Researcher: The binder covers a patch of helix, strand and loop on a (2Fe-2S) ferredoxin domain-containing protein from Thermotogae.

The target sequence is MEGVLVIIKVCMGSACLMKGSPEVSKRLVELVTEHGLSRFTTIKGSHCMGPCSDGVVVDIDEKRFTNISMHNVDDFFKKEILQRE

The starting design, a 92-residue minibinder, is SNVDPVKEALREFVEENGEEQDKIFETIYNEGELDSEELLAMIAMFTFFRSLVRANGLSPEEQREALEYFRDAAREKGHPYMARHLEEVINS

In silico complex, binder last:
């Protein structure tokens, strides 16, 4: 049952992998579960999403965010997932 | 050296998980995306590798040696997409 589906895509290209995309992905899965959003949120991996110069690239639906890391992923989730609309 | 226990663990990983991982790498190469279940499996592989690096205190040169071994083990067991991706990581 999906009223509003949110699709999160994490870049799994080789450069993003070396910059921590597995850890960021794991943290995002944990946050979705902890907040009871698993039925309304899908997390996918994506090959090469663009330049990964300063951190991990994460898309939320059609919005692209760069420079995501373990240092800011919790605040990112709060701002972009929990506080949507 | 510190890398020998890592190589043994990587060989064991390839023997137990290589077929599944190879299919996942083929999927992302050909389709450009992984679903959540496939993503978690790929995460588990890289998390496992990084935990070995940390637990054994591998230097950057030893990390490269371990990645090259991992790639070669994947090739030996017939996992070309897994090996291709590891090659890309080595060269990144």
């Amino acid at each position: 049952m999906e009223g509003v589906l949110v699709i999160i895509k994490v870049c799994m290209g080789s450069a993003c992998l070396m910059k921590g995309s597995p850890e960021v992905s794991k943290r995002l899965v944990e946050l979705v579960t902890e907040h009871g959003l698993s039925r309304f949120t899908t997390i996918k991996g994506s090959h090469c999403m663009g330049p990964c110069s300063d951190g991990v690239v994460v898309d939320i639906d059609e919005k692209r965010f760069t420079n995501i890391s373990m240092h800011n992923v919790d605040d990112f989730f709060k701002k972009e997932i929990l506080q949507r609309e | 050296s510190n890398v020998d226990p890592v190589k043994e663990a990587l060989r064991e990983f390839v023997e137990e998980n290589g077929e599944e991982q190879d299919k996942i790498f083929e999927t992302i190469y050909n389709e450009g995306e992984l679903d959540s279940e496939e993503l978690l499996a790929m995460i588990a592989m890289f998390t496992f590798f990084r935990s070995l690096v940390r637990a054994n205190g591998l230097s950057p040169e030893e990390q490269r040696e371990a990645l090259e071994y991992f790639r070669d083990a994947a090739r030996e067991k017939g996992h070309p997409y897994m090996a291709r991706h590891l090659e890309e990581v080595i060269n990144s």

How do they meet?

Modeller: The binder loop from G32 to L34 runs along target G45 to H47. Binder helix 2 covers target M12, L17 and P22, and helix 4 reaches L17 and M18. These structures, and every effect on binding, are computed predictions rather than measurements.

Researcher: In the first trial, do T47I and S92Q leave predicted affinity intact?

Modeller: It actually rises greatly in the prediction, and this becomes the parent sequence, on which further mutations are made. In helix 2, T47 only grazes target P22, whereas I47 rests against P22 and K26. At the binder's end, Q92 reaches further than serine, hydrogen bonding to target S14 and lying against A15 and M18. Either mutation could supply the gain.

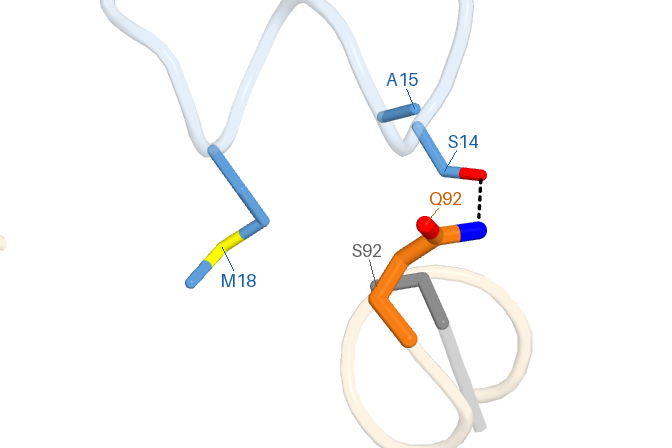
Binder S92Q, old side chain gray and new orange, with target S14, A15 and M18 in blue. Here and below, any dashes link polar atoms that lie close in one sampled model; only those that persist from model to model count as bonds in the text.

Researcher: If the binder carries I28V and H85R, does modelled binding get stronger?

Modeller: No, it is predicted to weaken, so the parent sequence stays. The smaller V28 in helix 1 keeps target H47 but loses M12 and S46. R85 in helix 4 keeps target L17 and adds hydrogen bonds to H47 and the M12 backbone. Lost packing, or a charge beside nonpolar residues, may outweigh those bonds.

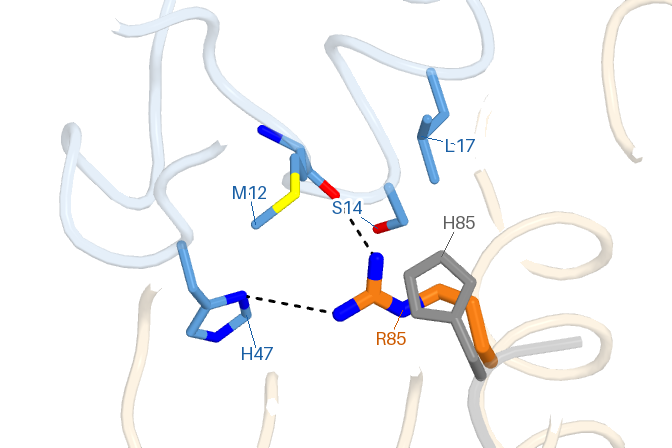
Binder H85R with target M12, S14, L17 and H47.

Researcher: Do L34F and L39I reduce the binder's predicted hold?

Modeller: Yes, the computed hold falls sharply, and both are dropped. In the parent sequence, L34 makes a backbone hydrogen bond with target G45, while L39 in helix 2 nestles among target M12, I43, K44 and G45. The variant cannot be placed reliably, so a poor fit of the ring or the branched isoleucine is only a guess.

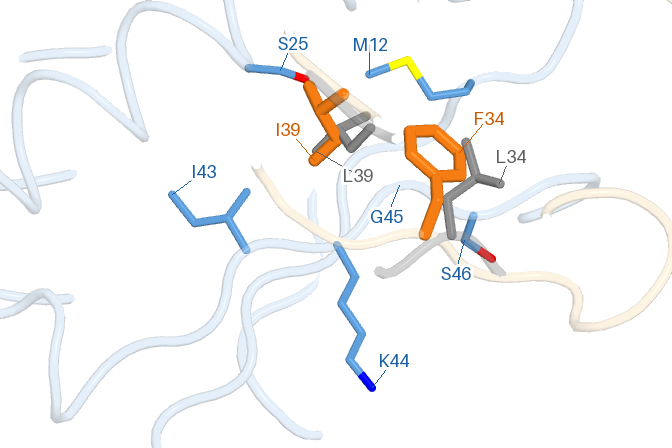
Binder L39I and L34F with target M12, I43, K44 and G45.

Researcher: Should F13M and H85F go into affinity maturation?

Modeller: Yes, they are predicted to boost binding, and both join the parent sequence. Binder position 13 has no consistent target contact either way. H85 touches target L17, while F85 also covers G13 and S14, and binder V89 gains L17. A nonpolar side chain probably suits this patch, though an indirect effect of F13M remains possible.

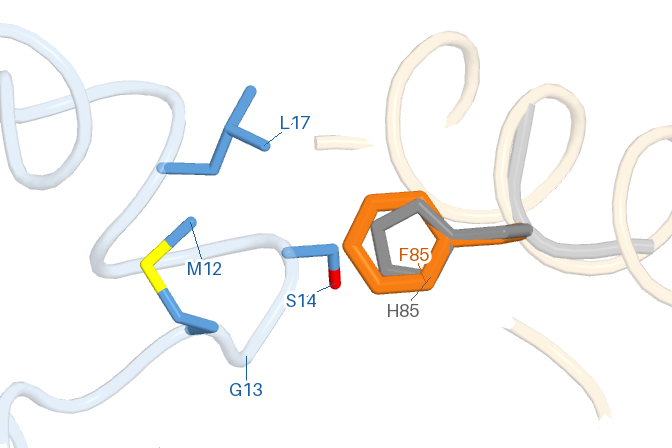
Binder H85F with target G13, S14 and L17.

Researcher: Does predicted affinity survive L34Q and I43V?

Modeller: No, it drops steeply in the model, and neither is kept. Q34 loses the backbone bond to target G45 and only skims the strand. In helix 2, V43 retains target P22 but gives up M12, S25 and K26. A polar residue may unsettle the binder loop, but the trial does not separate the mutations.

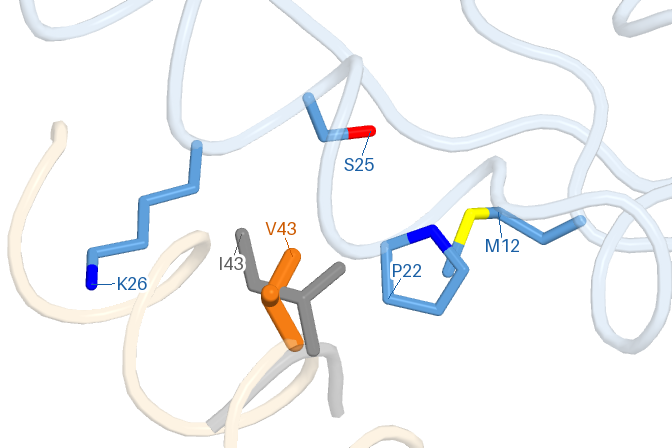
Binder I43V with target M12, P22, S25 and K26.

Researcher: Would L34Y with M42Y strengthen modelled binding?

Modeller: No, it is expected to be much weaker, so the parent sequence stands. Y34 keeps the bond to target G45 and adds packing there and on M12. Y42 in helix 2 still touches target M12 and now bonds to its backbone. However, binder I28 loses target S46, and binder L39 loses K44 and G45. The bulky rings may push their neighbours off the strand.

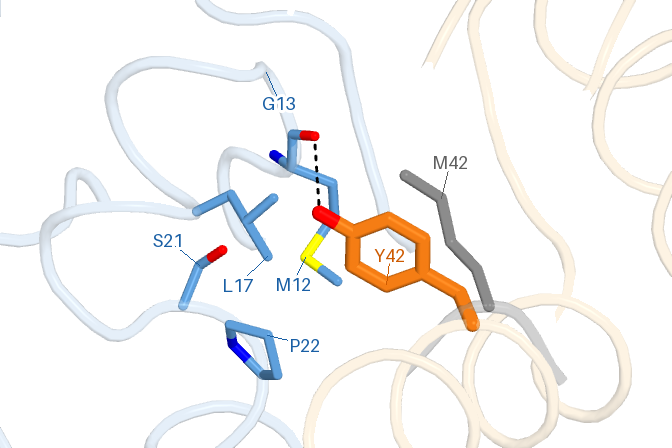
Binder M42Y with target M12, G13 and L17.

Researcher: Do E33Y and L34V loosen the predicted hold?

Modeller: Yes, the modelled hold is reduced, and both are discarded. E33 in the binder loop forms salt bridges with target K9 and K44, whereas Y33 merely brushes G45 and S46. V34 preserves the backbone bond to target G45 and packs there, so the lost charge pairing seems the likelier cause.

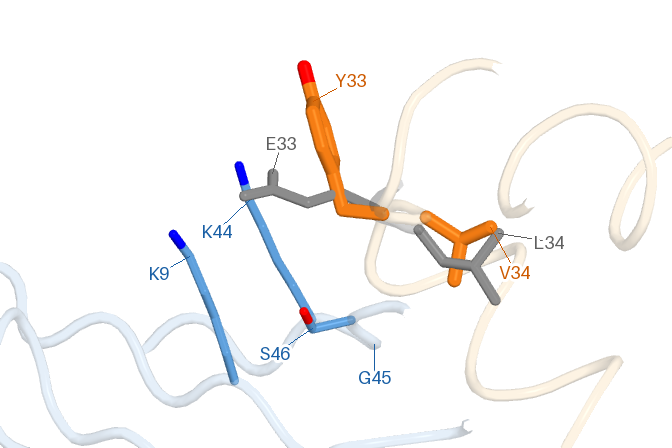
Binder E33Y and L34V with target K9, K44, G45 and S46.

Researcher: Do F46R, E88Q and Q92F belong in the maturation round?

Modeller: No, they are predicted to undermine binding severely. In the parent sequence, F46 in helix 2 lies on target L17 and P22, E88 in helix 4 hardly reaches the target, and Q92 bonds to target S14. No dependable arrangement emerges for the variant. Arginine on that nonpolar patch could be costly, but there are no new contacts to confirm it.

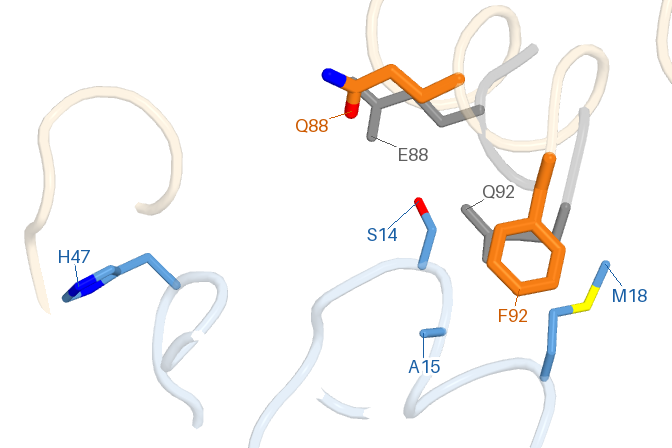
Binder Q92F and E88Q with target S14, A15, M18 and H47.

Researcher: Is computed affinity preserved with F46Y, R50N and Q92N?

Modeller: No, predicted affinity drops, and the parent sequence stays. Y46 keeps target L17 and P22 and adds E23. In helix 2, N50 loses arginine's salt bridge to target E23 and its bond to the L17 backbone. The shorter N92 keeps target A15 and M18 but loses S14. Those missing polar contacts may matter, although packing also shifts elsewhere.

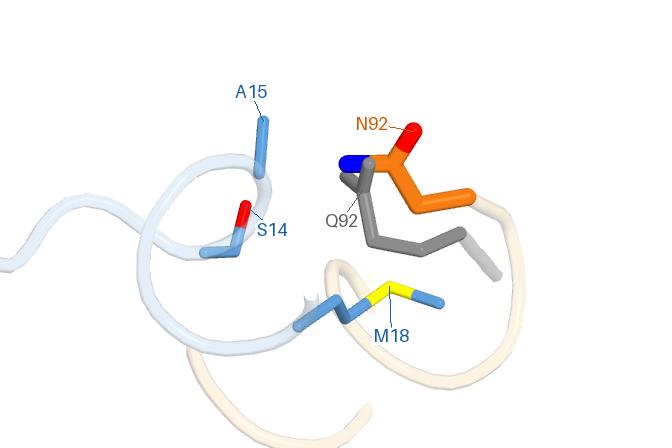
Binder Q92N with target S14, A15 and M18.

Researcher: With F46E and R50S, would predicted binding be stronger?

Modeller: No, it weakens in the model, so neither carries forward. E46 still lies against target L17 and P22, but puts a charge where the ring offers a nonpolar face, which is probably unfavorable. S50 loses the bonds to target L17 and E23, and binder V89 loses target M18.

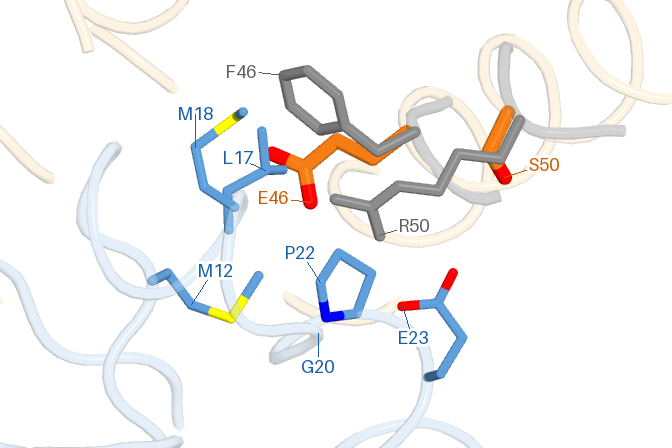
Binder F46E and R50S with target L17, P22 and E23.

Researcher: Do I28L, I43A and F85M reduce the modelled hold?

Modeller: No, the predicted hold becomes firmer, and all three enter the parent sequence. L28 keeps target S46 and H47. A43 retains only target P22, and M85 keeps target S14 and L17 but loses G13. Elsewhere, binder S36 gains a backbone bond with target I43, L39 reaches target S25, and M42 reaches target L17, while binder R50 and V89 lose some packing. Perhaps the new combination lets helix 2 settle better.

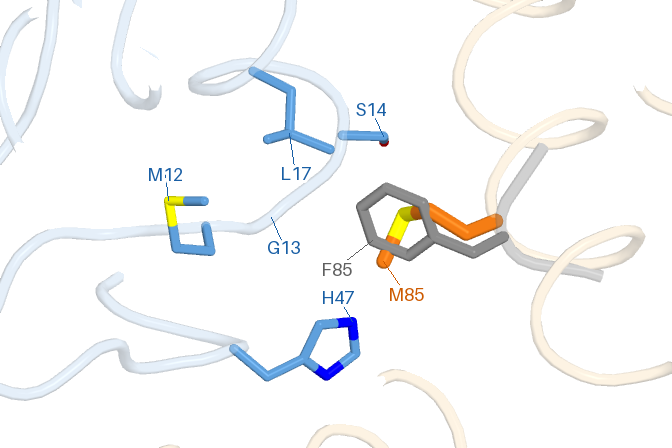
Binder F85M with target G13, S14 and L17.

Researcher: Should maturation include L28F and R50F?

Modeller: They are optional, since predicted binding is about the same, and the parent sequence is retained. F28 adds target M12 to S46 and H47. F50 trades the bonds to target L17 and E23 for contact with M18, and binder M85 loses target S14. New nonpolar packing may offset the losses.

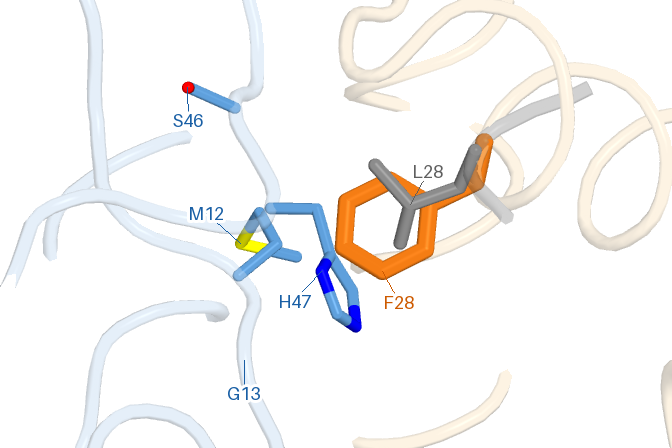
Binder L28F with target M12, S46 and H47.

Researcher: Do I47V, E88Q and V89M leave modelled affinity intact?

Modeller: Yes, it is predicted to stay about level, so they are not adopted. V47 keeps target P22 and E23 but loses K26, Q88 remains peripheral, and M89 in helix 4 adds target L17 to S14 and M18. Binder S36 loses a bond to target I43 and M42 loses target L17, while R50 regains packing on target E23. These conservative mutations may roughly cancel.

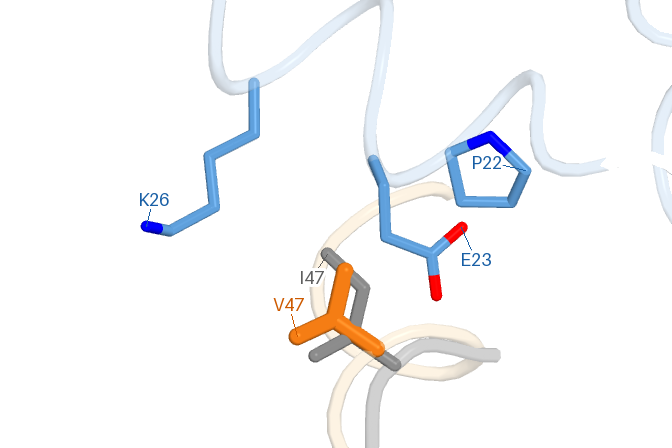
Binder I47V with target P22, E23 and K26.

Researcher: If the binder carries M42I, F46E and Q92S, does computed binding improve?

Modeller: No, it is predicted to weaken greatly, and none is kept. I42 stays on target M12 but swaps L17 for P22. E46 also leaves target L17, despite gaining a bond to the E23 backbone, and S92 loses the bond to target S14. Binder R50 loses its bond to target L17 too, so uncovering that leucine may be part of the cost.

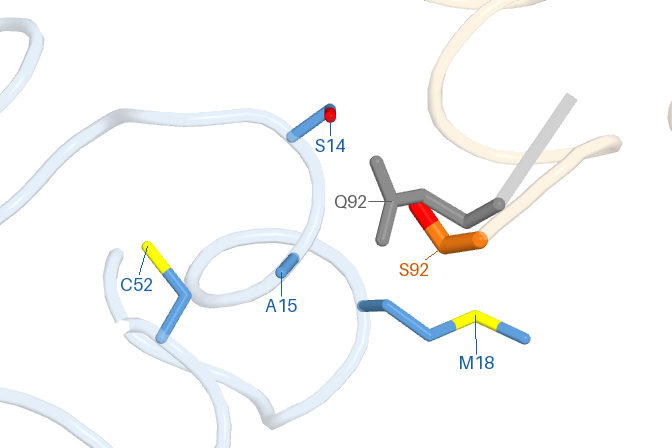
Binder Q92S with target S14, A15 and M18.

Researcher: Is the predicted hold reduced by E33S, L39F and M42T?

Modeller: Yes, the expected hold is far weaker, and the parent sequence stands. S33 forfeits the salt bridges to target K9 and K44. F39 keeps leucine's contacts and adds target V10, while T42 keeps target M12 but loses L17. Binder S36 also loses a bond to target I43. The larger ring apparently cannot make up for these losses, and may itself crowd the strand.

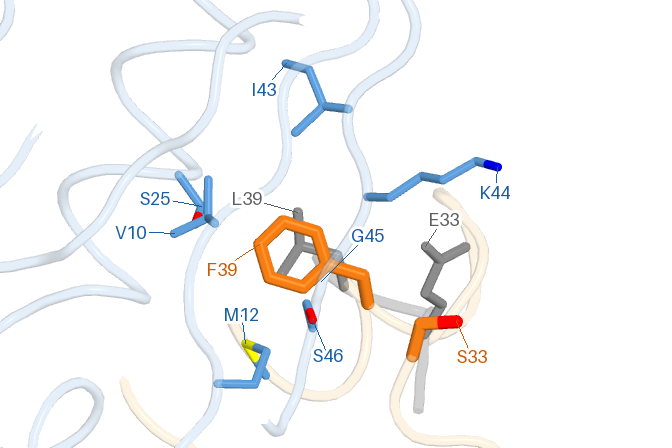
Binder L39F and E33S with target V10, M12, I43 and K44.

Researcher: Should Y29R, L34D and V89S go forward into maturation?

Modeller: No, they badly undermine predicted binding. In the parent sequence, Y29 in helix 1 leans on target H47, L34 bonds to target G45, and V89 touches target S14 and M18. The variant has no trustworthy placement, so contacts cannot explain the result. Replacing largely nonpolar side chains with charged or polar ones is a plausible cause.

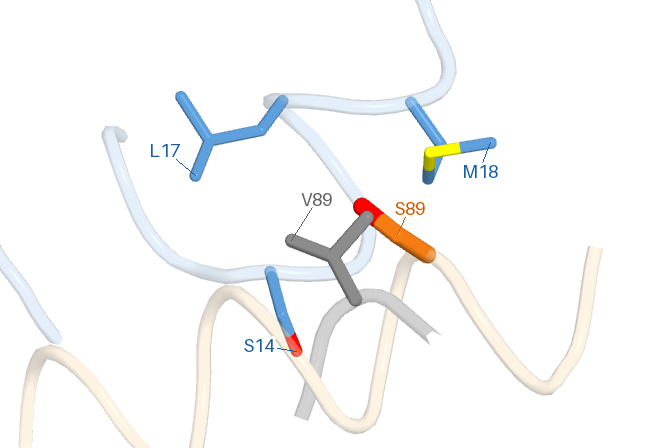
Binder V89S, laid onto the parent's pose, with target S14, L17 and M18.

Researcher: Does modelled affinity remain intact with L34K and F46L?

Modeller: No, predicted affinity falls a long way, and both are set aside. Where this variant sits is uncertain, so the new contacts are unknown. Lysine brings a positive charge to the loop bonded to target G45, next to K44, and leucine offers less surface than phenylalanine to target L17 and P22. Either could hurt.

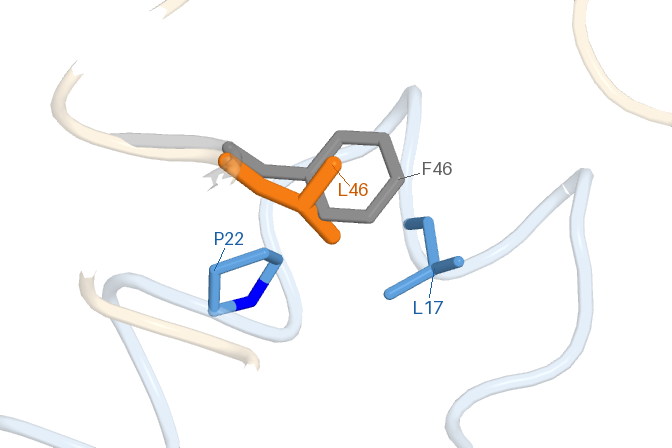
Binder F46L with target L17 and P22.

Researcher: Would S36T, I47E and R50F make predicted binding stronger?

Modeller: No, modelled binding stays about the same, and the parent sequence is unchanged. T36, at the start of helix 2, still bonds to target I43, though the backbone-to-backbone link goes. E47 loses target P22 and K26 and sits near the like-charged E23. F50 again exchanges polar bonds for target M18, and binder L40 gains target K26. The contacts do not clearly explain why the repulsion is tolerated.

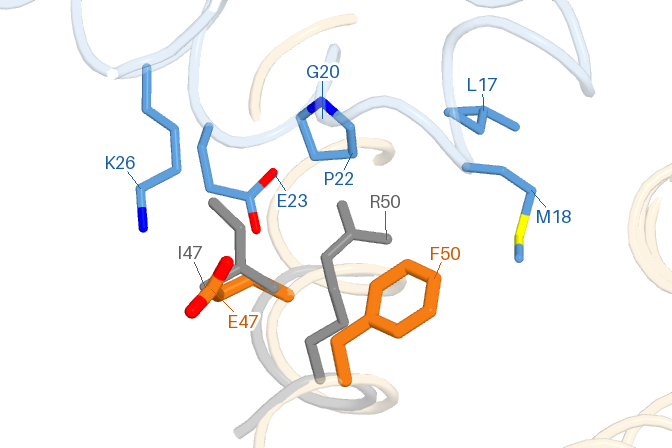
Binder I47E and R50F with target M18, P22, E23 and K26.

Researcher: Do R50M and V89T lessen the computed hold?

Modeller: No, the predicted hold is essentially unaffected, and neither is adopted. M50 loses the bonds to target L17 and E23, and T89 keeps target M18 but loses S14. With no new contact to compensate, this suggests that arginine's bonds contribute little here.

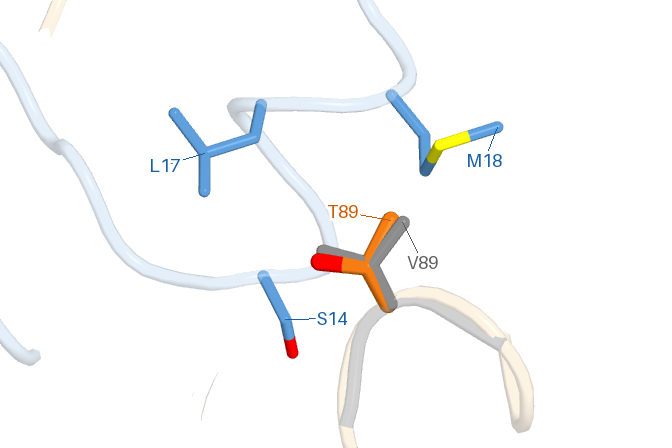
Binder V89T with target S14, L17 and M18.

Researcher: Which design comes out best overall?

Modeller: The parent sequence from trial 11, carrying F13M, I28L, I43A, T47I, H85M and S92Q. It is predicted to bind far better than the start, with a confidently modelled interface.

Its sequence is SNVDPVKEALREMVEENGEEQDKIFETLYNEGELDSEELLAMAAMFIFFRSLVRANGLSPEEQREALEYFRDAAREKGHPYMARMLEEVINQ

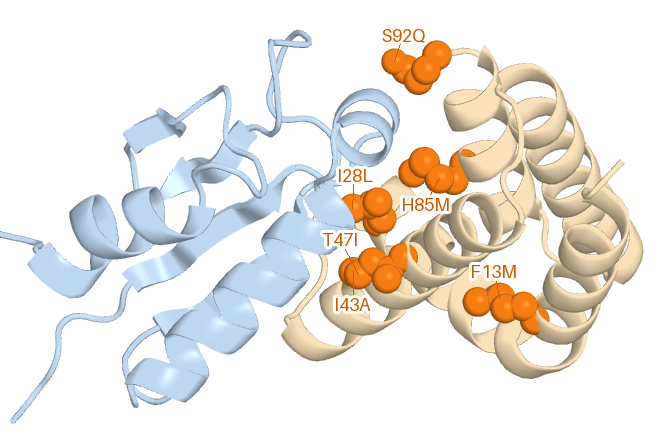
The final complex, target pale blue and binder pale orange, with side chains that differ from the start as orange spheres.

Researcher: What does this target want from a binder?

Modeller: Along the target strand, the predictions favor backbone hydrogen bonds from binder G32, L34 and S36 to target H47, G45 and I43, plus an acidic residue at binder position 33 facing target K9 and K44. Every trial replacing binder E33 or L34 fares worse, although no mutation is tested alone.

Over target M12, L17 and P22, they favor well-fitted nonpolar side chains: binder L39, M42 and F46, with room for a small alanine at 43. Around this core, they favor binder L28 and Y29 against target H47, a nonpolar residue at 85 over target L17, and a glutamine at 92 long enough to bond with target S14.

Binder positions 47, 50, 88 and 89 appear more forgiving. The predictions argue against charge at 34, 46 or 85, and against added aromatic bulk at 34, 39 or 42, even where it creates new contacts.